# Fitting a minibinder to an F420 reductase

The binder covers a mixed surface on the NADPH-dependent F420 reductase from Streptomyces: an N-terminal segment running into a strand, the helices beside it, and loops bearing aromatic side chains. It has 90 residues and meets this surface mainly through helices 1 and 3. All structures and binding effects here are computed, not measured.

Target sequence: MKVVKAFNTTFAGLLTAGEGHGFPLDVLIAGDDSAAKDKIAQFVRSAAMRPLDVGPLRRARELEAMGFLHISLQQPLQLDWQSSIKILP

Starting binder: MSSSKDLIKAALKAIAKRLQKALRKFAKKNGKSPEFIKKIDEQIENELEKANEEVDEFDFDEDDKEKVKAILPFLAAKLLDGVAQFLADQ

A model of the two together, with the target as the first chain:
């Protein structure tokens, strides 16, 4: 498993725009190395997206599951790959 | 047969090119050396090559449109995480 996991919850179209639906996209970053996560967060912010540190690397399993769920919902919910996952405060 | 794979590969290449542009801009803004930029370019190309190999090895039914649509975001995420890992190691 990679040291960081960051992009399972973000669809490819979002990589080209940096945002969707008129707001910054969330990038959920899991990893055991704080310095590594900070470097990824700096890049994510530079791309006009919002980085969120979700904790240790073991959380990558949950991010992968979220990504699979998001993919599986595209057809039944007629989202046509235009949806994103965002944490709302 | 290869038209779905060719389309996926073209989309992956377009994503990699956008990532390269964004990372070069990020590197320039942060005063990174030309050698760092060269390493970024090389890493993106390596990750794209790996993603293309996975497309060639992926066993999917061309008639299952939802599986074909899902393959691109899955591989794009792996490509991005590969580049993210490289950045984390710098």
């Amino acid at each position: 498993m990679k040291v960081v996991k960051a992009f399972n919850t973000t669809f490819a179209g979002l990589l080209t725009a940096g945002e969707g639906h008129g707001f910054p996209l969330d990038v959920l970053i899991a990893g055991d190395d704080s310095a590594a996560k900070d470097k990824i967060a700096q890049f994510v912010r530079s791309a006009a997206m919002r980085p969120l540190d979700v904790g240790p690397l073991r959380r990558a399993r949950e991010l992968e599951a979220m990504g699979f769920l998001h993919i599986s919902l595209q057809q039944p919910l007629q989202l046509d790959w235009q949806s994103s996952i965002k944490i709302l405060p | 047969m290869s038209s779905s794979k060719d389309l996926i590969k073209a989309a992956l290449k377009a994503i990699a090119k956008r990532l390269q542009k964004a990372l070069r801009k990020f590197a320039k803004k942060n005063g990174k050396s030309p050698e760092f930029i060269k390493k970024i370019d090389e890493q993106i190309e390596n990750e794209l090559e790996k993603a293309n190999e996975e497309v060639d090895e992926f066993d999917f039914d061309e008639d299952d449109k939802e599986k074909v649509k899902a393959i691109l975001p899955f591989l794009a995420a792996k490509l991005l995480d590969g580049v993210a890992q490289f950045l984390a190691d710098q």

Each trial makes one or more swaps in the working design, the best binder so far, and is judged against it.

## 1. D89N

With D89N, predicted binding is tighter. Near the end of helix 3, the binder's aspartate only grazes target K39. Asparagine instead rests against target M1 and K2 and hydrogen-bonds to the K2 backbone. Its amide can both donate and accept hydrogen bonds, which may suit this stretch of main chain. D89N enters the working design.

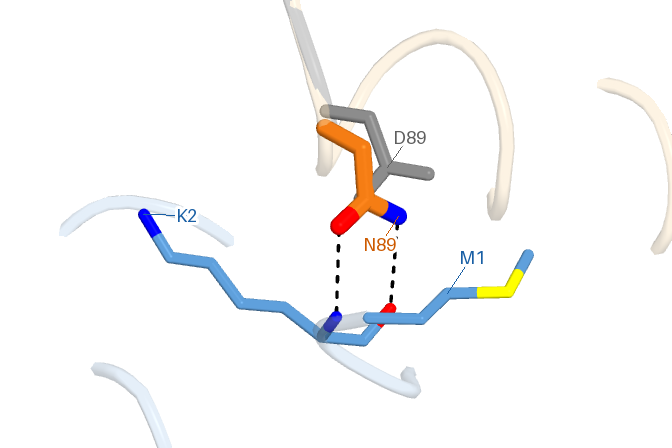
D89N beside target M1 and K2, with the old side chain gray, the new one orange and target residues blue. Throughout, dashed lines are the polar contacts of just the one model drawn; the text counts only contacts that most of the models share.

## 2. I15L + Q85D

The I15L + Q85D variant, modelled on the target, appears to bind more weakly. In helix 1, binder residue 15 leaves target A12, while binder L19 and A22 lose target F43. In helix 3, the shorter D85 keeps its hydrogen bond to the backbone of target V4 but no longer packs against that residue. Either swap could be responsible, and neither is kept.

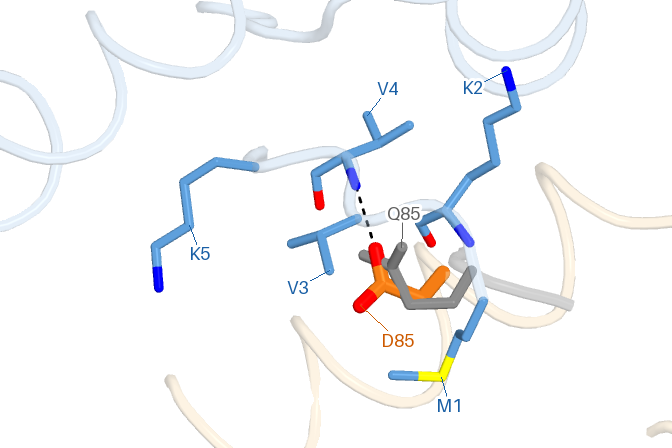
Q85D beside target M1 through K5.

## 3. A70G + Q90I

A70G + Q90I seems to diminish predicted affinity. Glycine removes the binder's light contact with target I71 and W81 and may loosen helix 3. At the binder's C-terminus, isoleucine preserves the backbone hydrogen bond to target K39 but adds no packing. Both swaps are dropped.

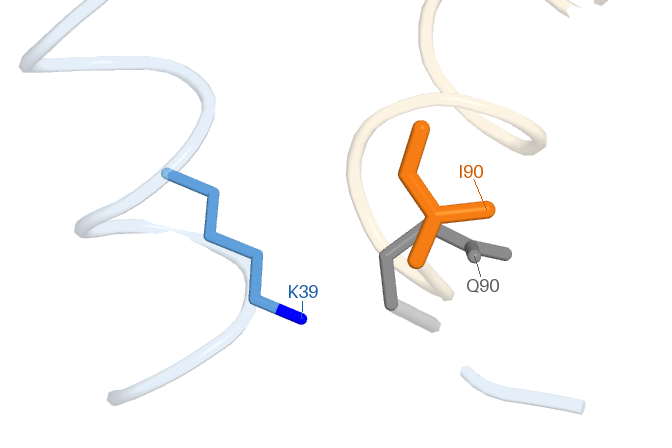
Q90I beside target K39.

## 4. A70D + D81W

With A70D + D81W, predicted binding is far looser. No reliable bound arrangement emerges, so any explanation is tentative. A70D puts a charge near hydrophobic target I71 and W81. D81W removes an aspartate that forms a salt bridge with target K5 and hydrogen-bonds to the backbone of target A6 and F7. The pair is discarded.

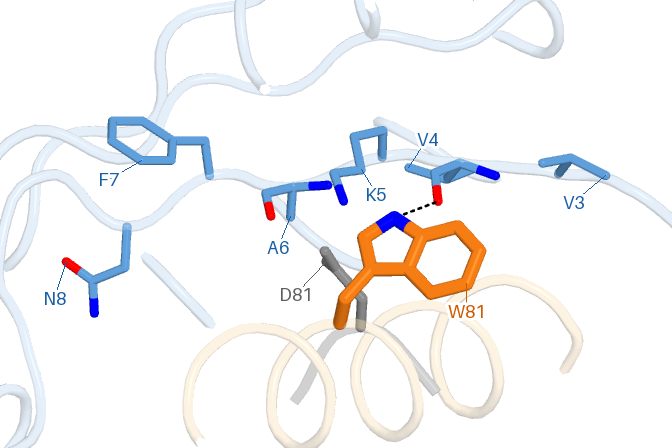
D81W beside target V3 through N8.

## 5. I15L

The modelled I15L variant seems no different in binding strength. Leucine sits against target A12 just as isoleucine does, so the site appears to accept either shape. This points to Q85D, alone or in combination, as the problem in trial 2. The working design retains I15.

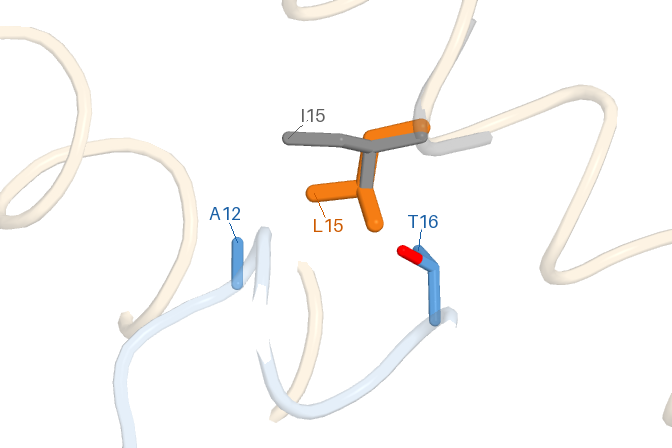
I15L beside target A12 and T16.

## 6. D81Q

D81Q seems to leave predicted affinity intact. The binder gives up its salt bridge, but glutamine still lies against target K5, and its backbone hydrogen-bond partners are target V4 and A6 instead of A6 and F7. A neutral polar group can apparently stand in for the charge. The swap is not adopted here.

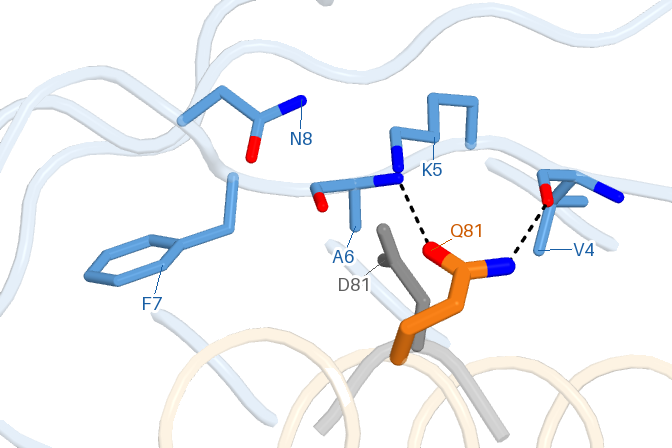
D81Q beside target V4 through N8.

## 7. A84S

With A84S, the binder is expected to hold less tightly. Its helix 3 alanine packs against target F7, whereas serine only brushes target V4, F7 and I40. A hydroxyl among these nonpolar side chains probably sheds water without gaining a partner. Alanine stays.

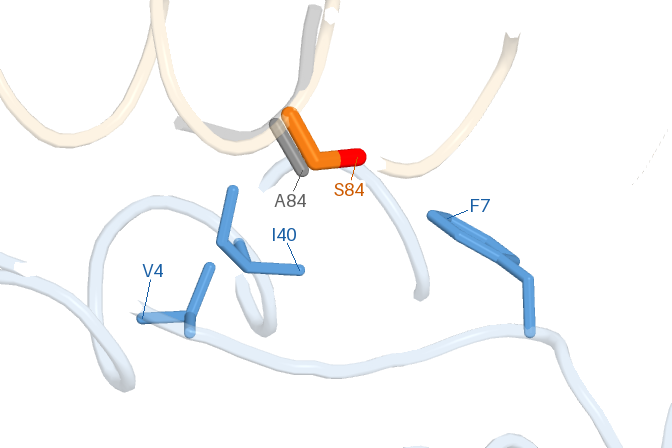
A84S beside target V4, F7 and I40.

## 8. D81W

The modelled D81W variant appears to be a weaker binder. Tryptophan lies across target V4, K5 and A6 but makes neither the salt bridge nor any backbone hydrogen bond. Since glutamine is tolerated, the missing hydrogen bonds or the added bulk are likelier causes than the lost charge. The larger loss in trial 4 suggests that A70D does further harm. D81W is set aside.

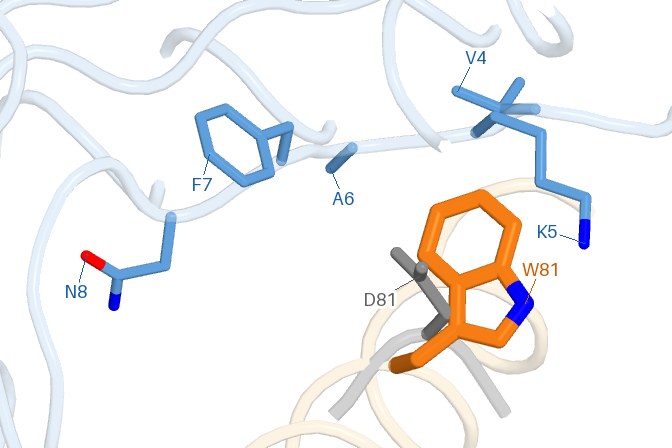
D81W beside target V4 through N8.

## 9. E66W + A88S

E66W + A88S seems to lower predicted affinity. At binder position 66, tryptophan trades glutamate's contact with target Q75 for one with I71. Farther along helix 3, serine at 88 keeps target V4 and gains V3 but loses A36. A hydroxyl may again be unwelcome in nonpolar surroundings, though the two effects cannot be separated. Neither swap is kept.

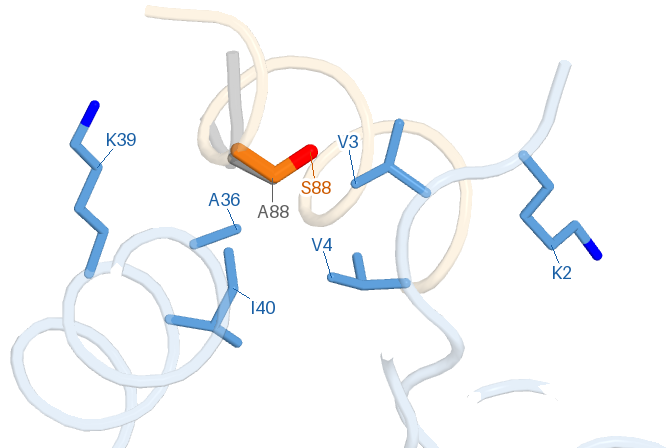
A88S beside target V3, V4, A36 and their neighbours.

## 10. R18S + A88Y

With R18S + A88Y, predicted binding is much looser, and the model finds no dependable placement. Serine probably cannot reach target T16, which the binder's helix 1 arginine packs against and holds by a backbone hydrogen bond. Tyrosine may overfill the space that binder A88 occupies beside target V4 and A36. Both are dropped.

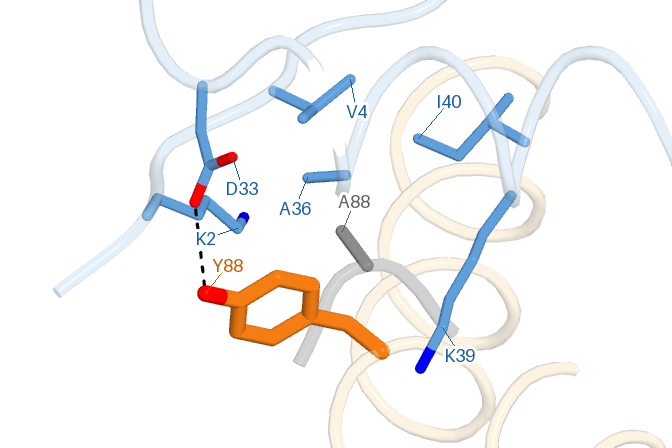
A88Y beside target V4, A36, I40 and their neighbours.

## 11. E66F + P73N

The E66F + P73N variant, modelled on the target, appears to bind more strongly. Binder F66 keeps target Q75 and adds I71 and W81, setting an aromatic ring against hydrophobic surface. Binder N73 preserves proline's packing on target F11 and W81 and adds a hydrogen bond to the A12 backbone. Removing proline may also steady helix 3. The credit cannot be divided, and both swaps join the working design.

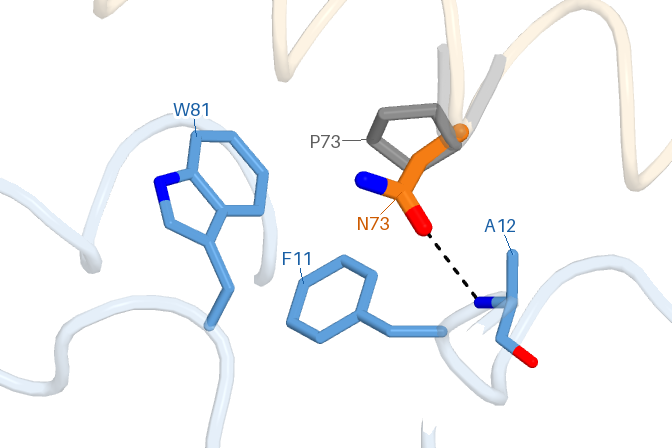
P73N beside target F11, A12 and W81.

## 12. A84P + Q85K

A84P + Q85K seems to reduce predicted affinity. Binder P84 moves from target F7 to V4 and I40, and may distort helix 3: nearby binder D81 loses its hydrogen bond to target A6. Binder K85 makes no lasting contact, giving up glutamine's packing on target V3 and V4 and its backbone hydrogen bond. Neither swap is retained.

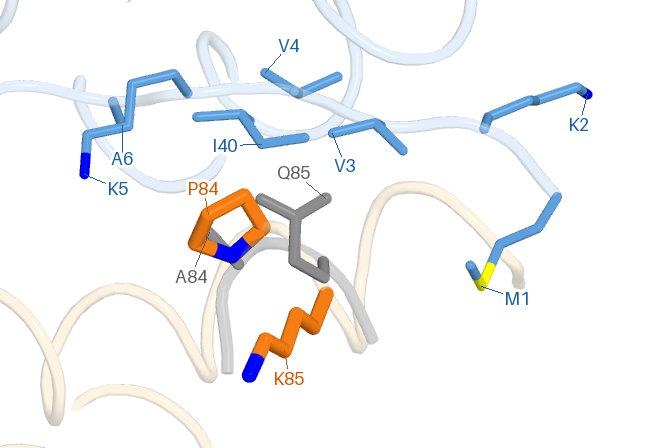
A84P and Q85K beside target M1 through A6 and I40.

## 13. F66Y + L87K

With F66Y + L87K, the binder is expected to hold far less tightly. Binder Y66 still packs on target Q75 and W81, and replaces packing on I71 with a hydrogen bond to its backbone. Binder K87 presses against target I40, which leucine only skims. A charge near this hydrophobic residue and target K39 may be costly, but the contacts do not explain so large a loss. The pair is discarded.

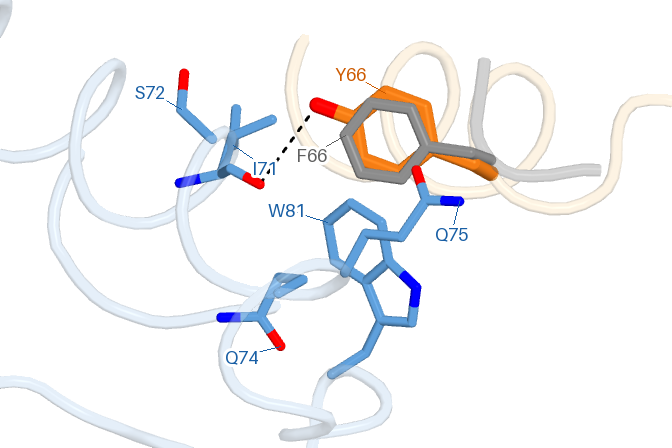
F66Y beside target I71, Q75, W81 and their neighbours.

## 14. D81Q + A84M

The modelled D81Q + A84M variant seems to be a stronger binder. Binder Q81 again hydrogen-bonds to the backbone of target V4 and A6. Where alanine meets only target F7, the long, flexible M84 reaches target A6, I40 and F43, and binder L87 and A88 gain packing on that same target helix. D81Q alone was neutral in an earlier design, so methionine probably drives the gain, although it is never tried alone. Both are carried forward.

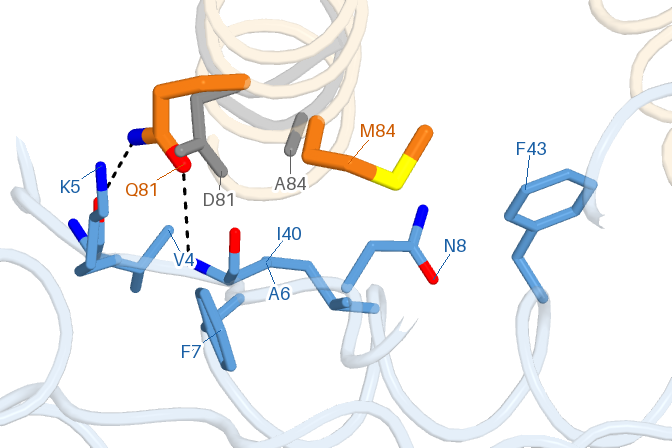
D81Q and A84M beside target V4 through N8, I40 and F43.

## 15. L19N + Q85E

L19N + Q85E seems to weaken predicted binding. In helix 1, polar N19 loses leucine's packing on target F43. Binder E85 only grazes target V3 and V4, without glutamine's hydrogen bonds to the K2 and V4 backbone, plausibly because a carboxylate cannot donate them. Either loss could matter, and both swaps are dropped.

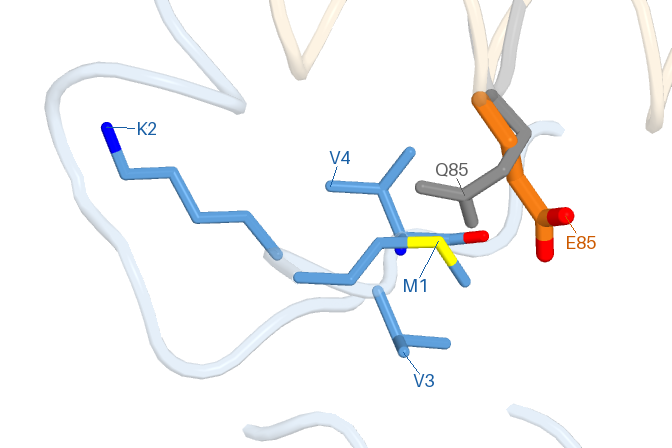
Q85E beside target M1 through V4.

## 16. F26Y + L87I

With F26Y + L87I, predicted binding is on par with the working design. Binder Y26 keeps target Q42 and F43, and meets S46 through a backbone hydrogen bond instead of packing. Binder I87 touches target F43 as leucine does. These conservative swaps largely preserve the hydrophobic cover and are not adopted.

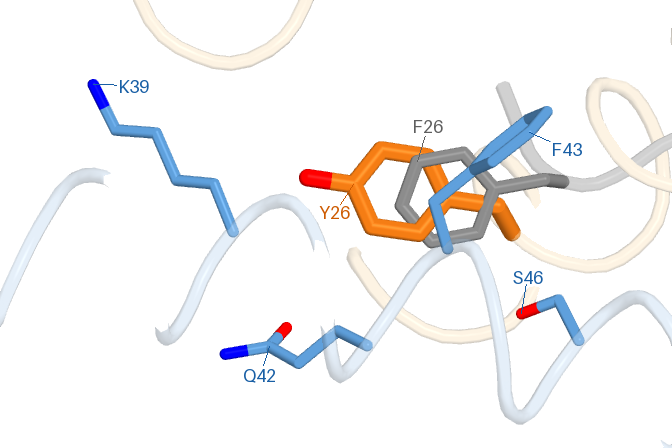
F26Y beside target K39, Q42, F43 and S46.

## The final design and what the target favors

The best design, from trial 14, carries E66F + P73N + D81Q + A84M + D89N. It is predicted to bind far better than the starting binder, with a confidently modelled interface.

Final binder: MSSSKDLIKAALKAIAKRLQKALRKFAKKNGKSPEFIKKIDEQIENELEKANEEVDEFDFDEDDKFKVKAILNFLAAKLLQGVMQFLANQ

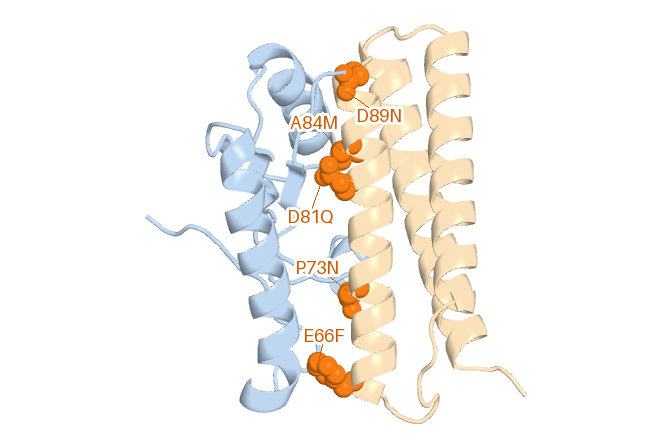
The whole final complex, with the target pale blue, the binder pale orange and side chains that differ from the start as orange spheres.

The predictions favor nonpolar cover for target F43, supplied by binder L19, A22, L23, F26, M84 and L87, with M84 also reaching target I40 and a small alanine beside it at 88. Around target W81, they favor binder F66 paired with N73, which also bonds to the target A12 backbone. Binder I15 and R18 hold target A12 and T16.

Along the target's N-terminal backbone, the predictions favor amides: binder Q81, Q85 and N89. Hydrogen bonding there appears to matter more than the salt bridge to target K5.

They disfavor serine at binder position 84 and tryptophan at 81. Paired swaps give less certain warnings against charges at binder positions 70, 85 and 87, glycine or proline within helix 3, serine or tyrosine at 88, a short side chain at 18 and a polar one at 19.